Side-chain substitutions in a minibinder against a bacterial clan AA aspartic protease

The site on this bacterial clan AA aspartic protease mixes exposed hydrophobic side chains with acidic and basic ones. A binder must cover the nonpolar surface without stripping water from charged groups that it cannot pair. All structures here are models, and each verdict of stronger, weaker or unchanged binding comes from calculation, not measurement.

Target sequence: MSLKPAPKKVYRKHQTGVNKMGLVYAEIDLISIDDIVLSRRGFLDKDKIKQVTINALVDSGAYMLTINENVRAQLDLPFIEKQFGRLADETLLELDVVGPVEVRFENRRTTVDAIVLPGNTEVLLGSIPMEDMDILVDPKQQKLVVNPAHPYVATKHLK

Starting binder, 79 residues: SSSARRLTLDDVVELLREGFSLSSQIADALAREIEEAPVDDEARERYRERVIALVARAIAEGRGGDEAEARAELREALR

Predicted structure:
Amino acid sequence: MSLKPAPKKVYRKHQTGVNKMGLVYAEIDLISIDDIVLSRRGFLDKDKIKQVTINALVDSGAYMLTINENVRAQLDLPFIEKQFGRLADETLLELDVVGPVEVRFENRRTTVDAIVLPGNTEVLLGSIPMEDMDILVDPKQQKLVVNPAHPYVATKHLK
Amino acid sequence: SSSARRLTLDDVVELLREGFSLSSQIADALAREIEEAPVDDEARERYRERVIALVARAIAEGRGGDEAEARAELREALR
């Protein structure tokens, strides 16, 4: 298992697709919904809407969008509530849920809340935003794509 | 060039009653309202308390919950 190099001041990986460990990364935009609303109502110029473009780890095993403290601060996301998150070693953490955040990938978008992990952790794109946006990992290319069966408009299975 | 209008106290109260979050932009608008009020320091402090009371009520109305907790959150945001 390789060690990642020490992070610099850049908070995102400049990668899309698969790296050496079989991880899939995707470039997404995260936008403050509060700022979008203020801009729409005329209280904030569009060029002042807080947003960030980052390489997120595509992790269908996670449910929610998961961000770090730096992304939360860049977007100035307000606190919503506390929830428990379970780490891989079974540790339970009480974590802030913040938002709302608009997530954009290619021609798709969704509005979600996000869990904040401590420190400078990777942003995780979970299954909830992926399903809402109708995006998936292409098994042949091992990269995140818009569902090719529905290239123009997201289509979701309803029961 | 900026075409954005300034948030007034009335705008802030309306947004918060609708459930808008107490963001840093909302806090900045409130701090500006208090600082720019055309009053002396003693009157400004009394005005600050009236603004806090009005806004805390708007927060509680918009999202539900305890007005006292909204006051504490608002005081922290205005520090």

Each mutant is built on the template, the best design so far, and compared with it. Substitutions are always in the binder.

The first mutant combines A4Y and R5F in the N-terminal loop. A4 lies against target F43 and L44, with a backbone hydrogen bond to D45, while R5 touches target F43 and bonds to the backbone of R41 and G42. The pair is predicted to weaken binding. No reliable bound arrangement emerges, though two aromatic rings may be too bulky for this close-fitting loop.

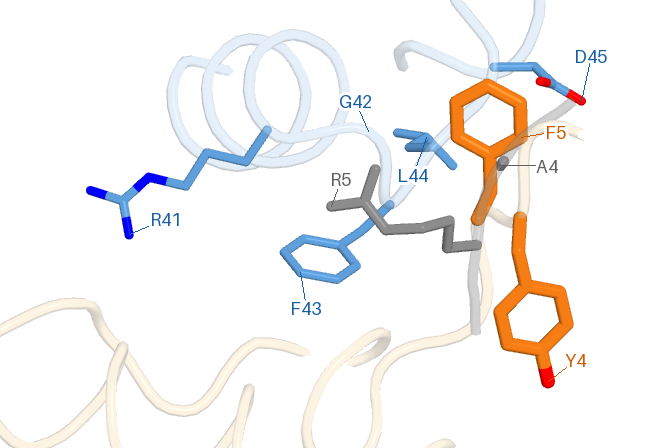
A4Y and R5F overlaid on the template's pose near target R41 to D45, with old side chains gray, new ones orange and target residues blue. Only one of the repeated predictions is pictured each time, with dashes for its possible hydrogen bonds; the description keeps to bonds found in a majority of the models.

E18F and F20Y alter a salt bridge to target R41 and a ring resting on target D34, V37 and L38. This mutant underperforms in silico. Its placement is uncertain, so the lost charge pair is only a plausible cause.

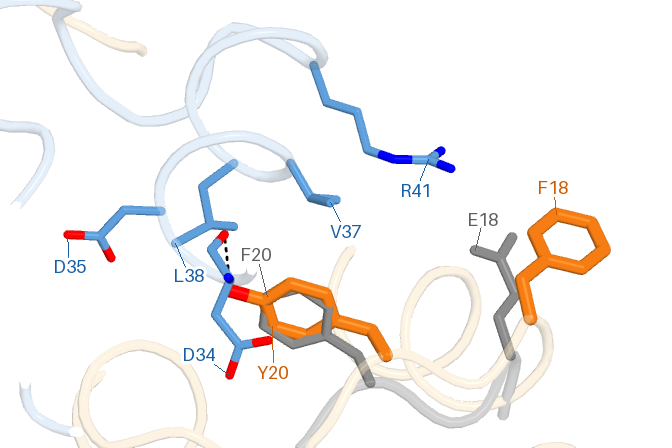
E18F and F20Y beside target D34, V37, L38 and R41.

S23N replaces a loop serine that only grazes target D34. Predicted affinity rises sharply, and S23N enters the template. N23 hydrogen-bonds to target D34 and rests on P78, while binder S21 trades P78 for a bond to D34 and binder L7 leaves target L38. The amide probably reaches a carboxylate that the shorter serine cannot engage well.

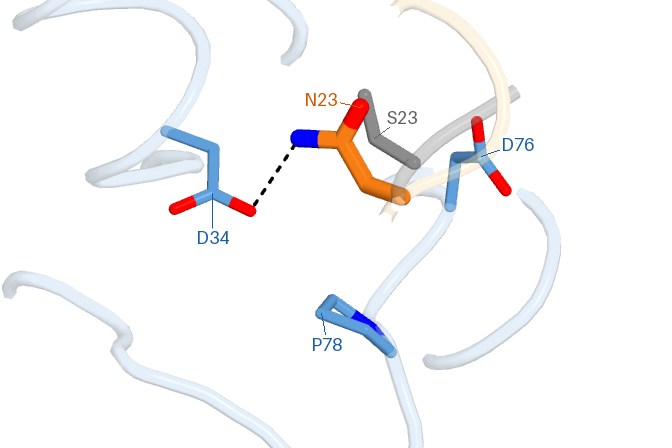
S23N with target D34, D76 and P78.

Q25Y changes a helix 2 glutamine that hydrogen-bonds to target D35 and touches L38. The calculation strongly disfavors it. Y25 contacts target L38 and L44 and bonds to K50, but has no bond to D35, and binder N23 cedes target P78 to S21. The new contacts apparently do not repay these losses.

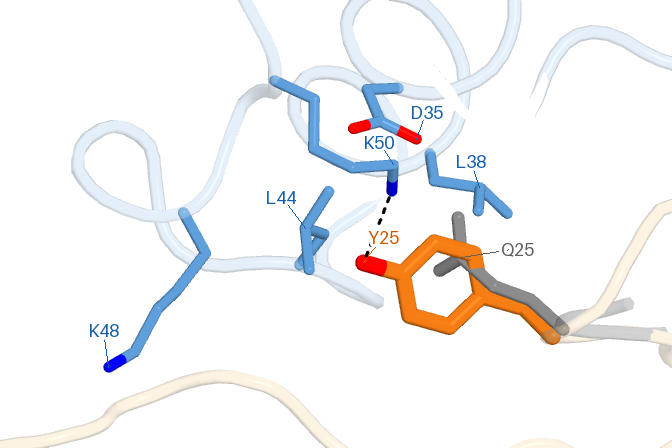
Q25Y among target D35, L38, L44 and K50.

L15D and N23Q come together, where L15 leans on target R41 and N23 engages target D34 and P78. Predicted affinity falls steeply. The binder docks differently, with D15 forming a salt bridge to target R109 and Q23 lying against that same arginine. Either substitution could have unsettled the earlier arrangement.

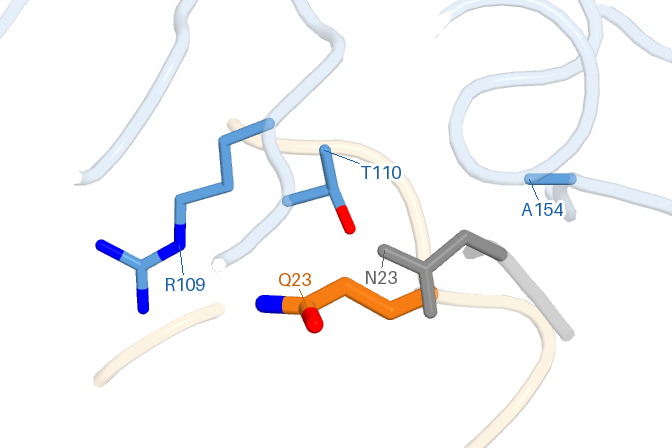
N23Q near target R109, T110 and A154, with the template overlaid on the mutant's pose.

Q25Y is next paired with E45D. Q25 contacts target D35 and L38, whereas binder E45, in helix 3, has no lasting partner on the target. The combination is predicted to impair binding severely. Y25 again reaches target L38, L44 and K50 without bonding to D35, and binder S21 shifts from target D34 to P78. The new aspartate stays off the interface and evidently does not rescue the tyrosine.

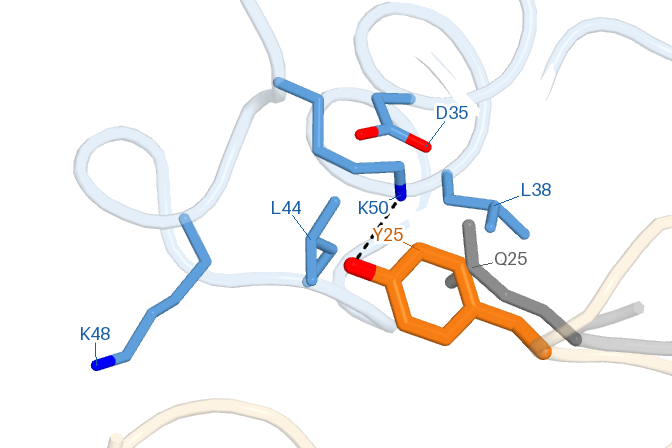
Q25Y, in the mutant carrying E45D, with target D35, L38, L44 and K50.

S3W and E18W replace a serine that makes a backbone hydrogen bond with target D45 and the glutamate paired with target R41. The mutant underperforms badly in silico. Each tryptophan merely brushes the former partner, and binder S21 moves from target D34 to P78. Polar interactions seem to be surrendered for little packing in return.

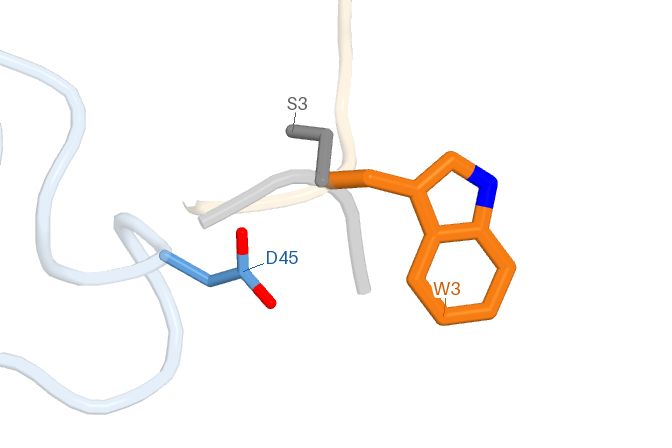
S3W beside target D45.

R5Y and S24R change the arginine lying along target G42 and F43 and a serine hydrogen-bonded to target D76. Binding is predicted to weaken greatly. The model finds no dependable placement, so it offers no evidence that R24 can pair with D76, and the two effects cannot be separated.

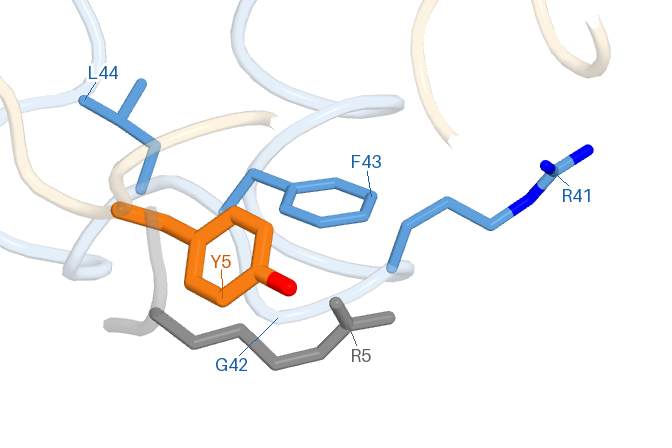
R5Y overlaid on the template's pose near target R41, G42, F43 and L44.

S2I and R5L affect a hydrogen bond to target D45 and the contacts with target G42 and F43, respectively. Together they are heavily disfavored by the calculation. The complex is too uncertain to interpret, although isoleucine has no hydroxyl to offer D45.

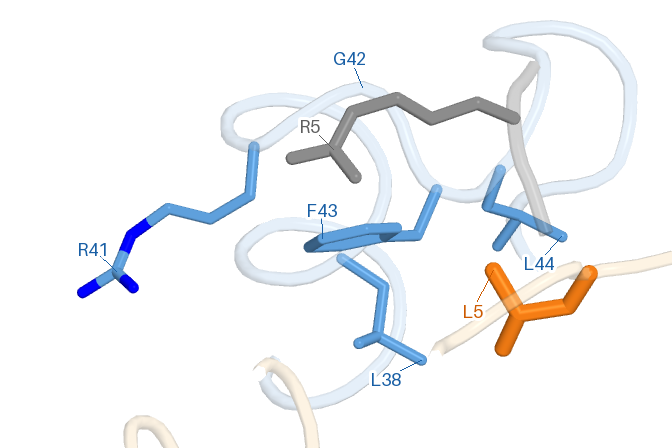
R5L overlaid on the template's pose near target L38, R41, G42 and F43.

In another mutant, R5Y accompanies D11F; both original residues touch target F43, and R5 also pairs with the backbone of target G42. Predicted affinity drops markedly, with no well-defined binding mode. Every mutant lacking R5 shares this uncertainty, which suggests that the arginine matters, but each carries a second substitution.

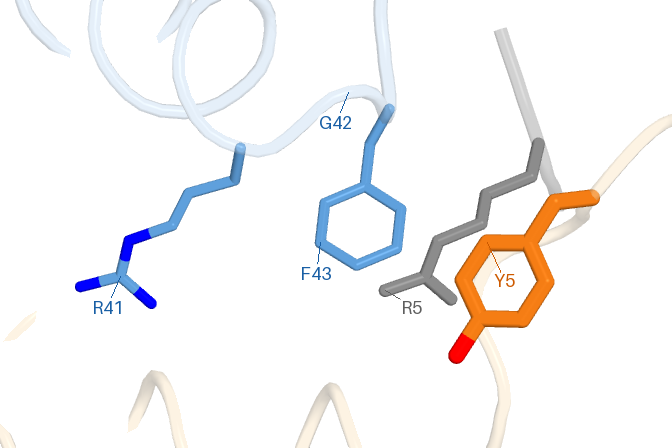
R5Y overlaid on the template's pose beside target R41, G42 and F43.

F20M is combined with Q25Y, changing the ring on target D34, V37 and L38 and the glutamine on target D35 and L38. The pair is predicted to strengthen binding, and both substitutions join the template. M20 keeps the contacts of phenylalanine, while Y25 now hydrogen-bonds to both target D35 and K50 and nestles against D35, L38 and L44. Binder S21 exchanges target D34 for P78. Since Q25Y alone is disfavored on the same template, the flexible methionine may let the tyrosine settle where it can reach D35. F20M alone is untested.

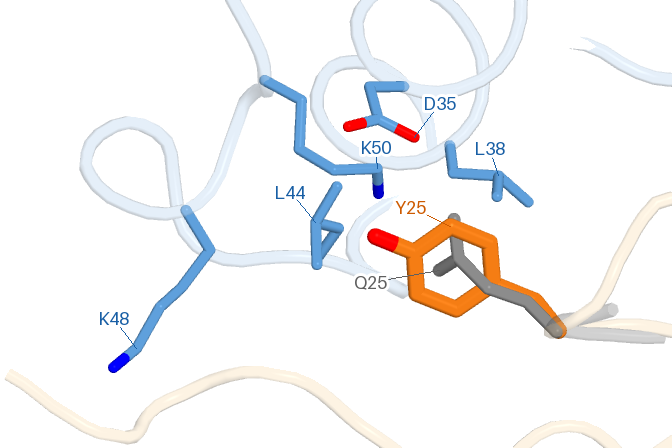
Q25Y, in the mutant carrying F20M, with target D35, L38, L44 and K50.

S24A removes the hydroxyl that bonds to target D76. This small change is predicted to impair binding greatly. A24 scarcely meets D76, and neighboring Y25 loses target D35 and K50, bonding instead to the backbone of target F43, a residue that binder L15 now also touches. The serine probably both anchors helix 2 and positions the tyrosine.

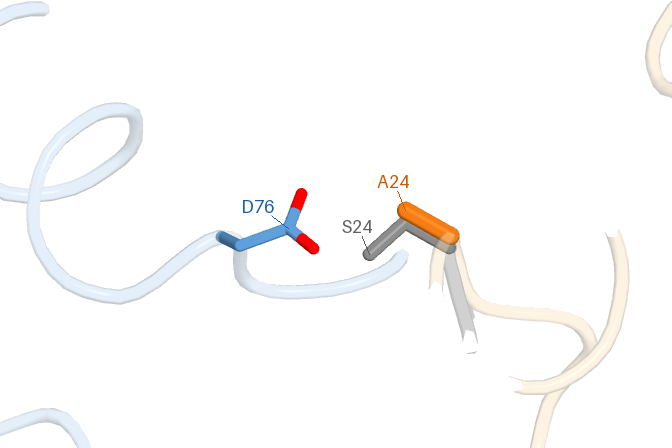
S24A beside target D76.

D11E and E18S modify helix 1, where D11 touches target F43 and E18 pairs with target R41. The mutant is disfavored by the calculation. E11 retains F43, but S18 has no stable contact. Binder E14 takes over the salt bridge and binder L7 regains target L38, apparently without making up for E18, though D11E may share the cost.

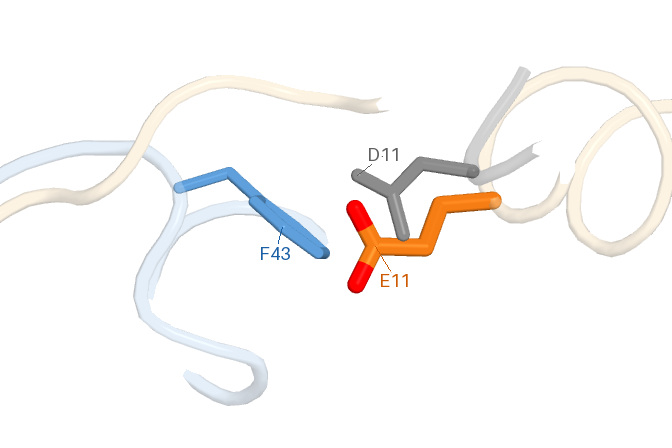
D11E beside target F43.

R6L and M20L replace an arginine at the fringe of target F43 and the methionine covering target D34, V37 and L38. A large fall in predicted affinity follows. L6 remains peripheral and binder L15 gains target F43, but L20 loses L38. Branched leucine may lack the reach of methionine or phenylalanine, although an effect of R6L cannot be excluded.

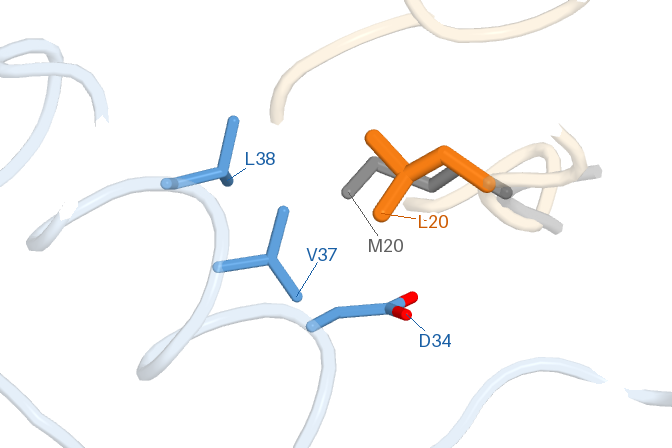
M20L with target D34, V37 and L38.

V12A and R57A shorten residues in helices 1 and 3, neither in sustained contact with the target. The mutant outperforms the template in silico and replaces it. Neither alanine engages the target, so the contacts do not explain the gain.

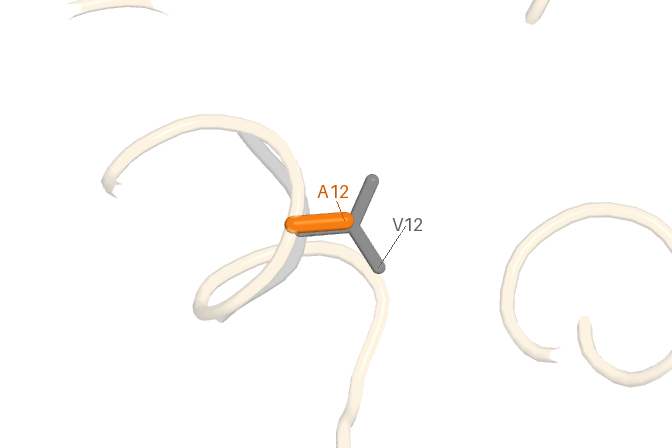
V12A, with no target residue near enough to be drawn.

D11L puts a hydrophobic side chain in place of the aspartate touching target F43. It is predicted to weaken binding substantially. L11 still touches F43, leaving no visible cause at the interface; the carboxylate might instead help organize the binder itself.

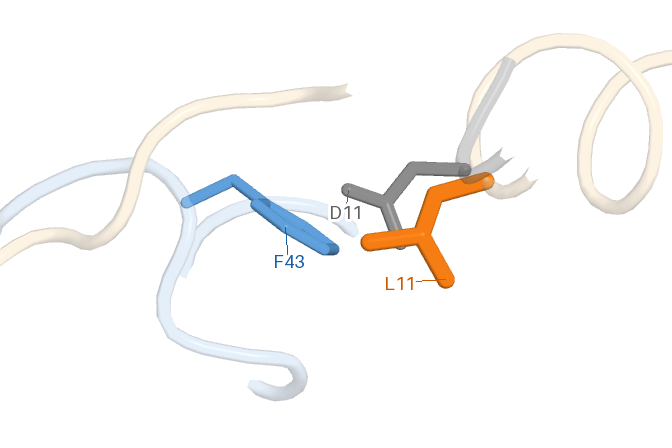
D11L beside target F43.

The best design carries V12A, F20M, S23N, Q25Y and R57A. It far outperforms the starting binder in silico, and its interface is modelled with confidence.

Final sequence: SSSARRLTLDDAVELLREGMSLNSYIADALAREIEEAPVDDEARERYRERVIALVAAAIAEGRGGDEAEARAELREALR

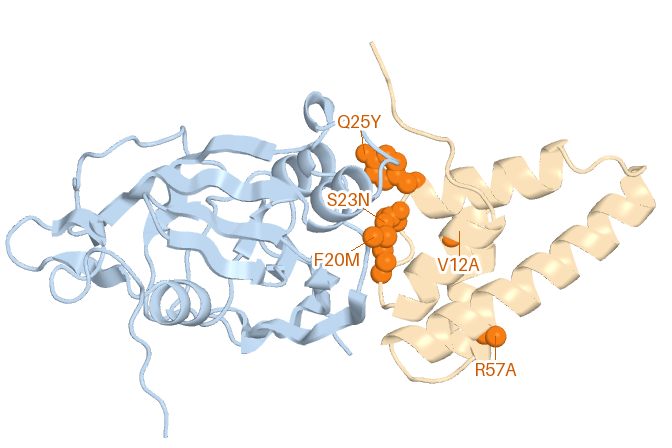
The final complex, with the target pale blue, the binder pale orange and side chains that differ from the start as orange spheres.

The predictions favor a binder that meets the target's aspartates with well-placed hydrogen-bond donors. The clearest cases are asparagine at binder position 23 for target D34 and serine at 24 for target D76. Methionine at 20 covers target V37 and L38, and only alongside it is tyrosine at 25 favored, bridging target D35 and K50. Paired substitutions give less direct support for keeping binder E18 and L15 against target R41, and binder S2, S3, A4 and R5 along target G42 to D45.

The calculations argue against bulky hydrophobic replacements in that N-terminal loop, removal of the acid at 18 or the hydroxyl at 24, leucine in place of aspartate at 11, and possibly leucine at 20. Alanines at 12 and 57 are favored as a pair, without any direct role at the interface.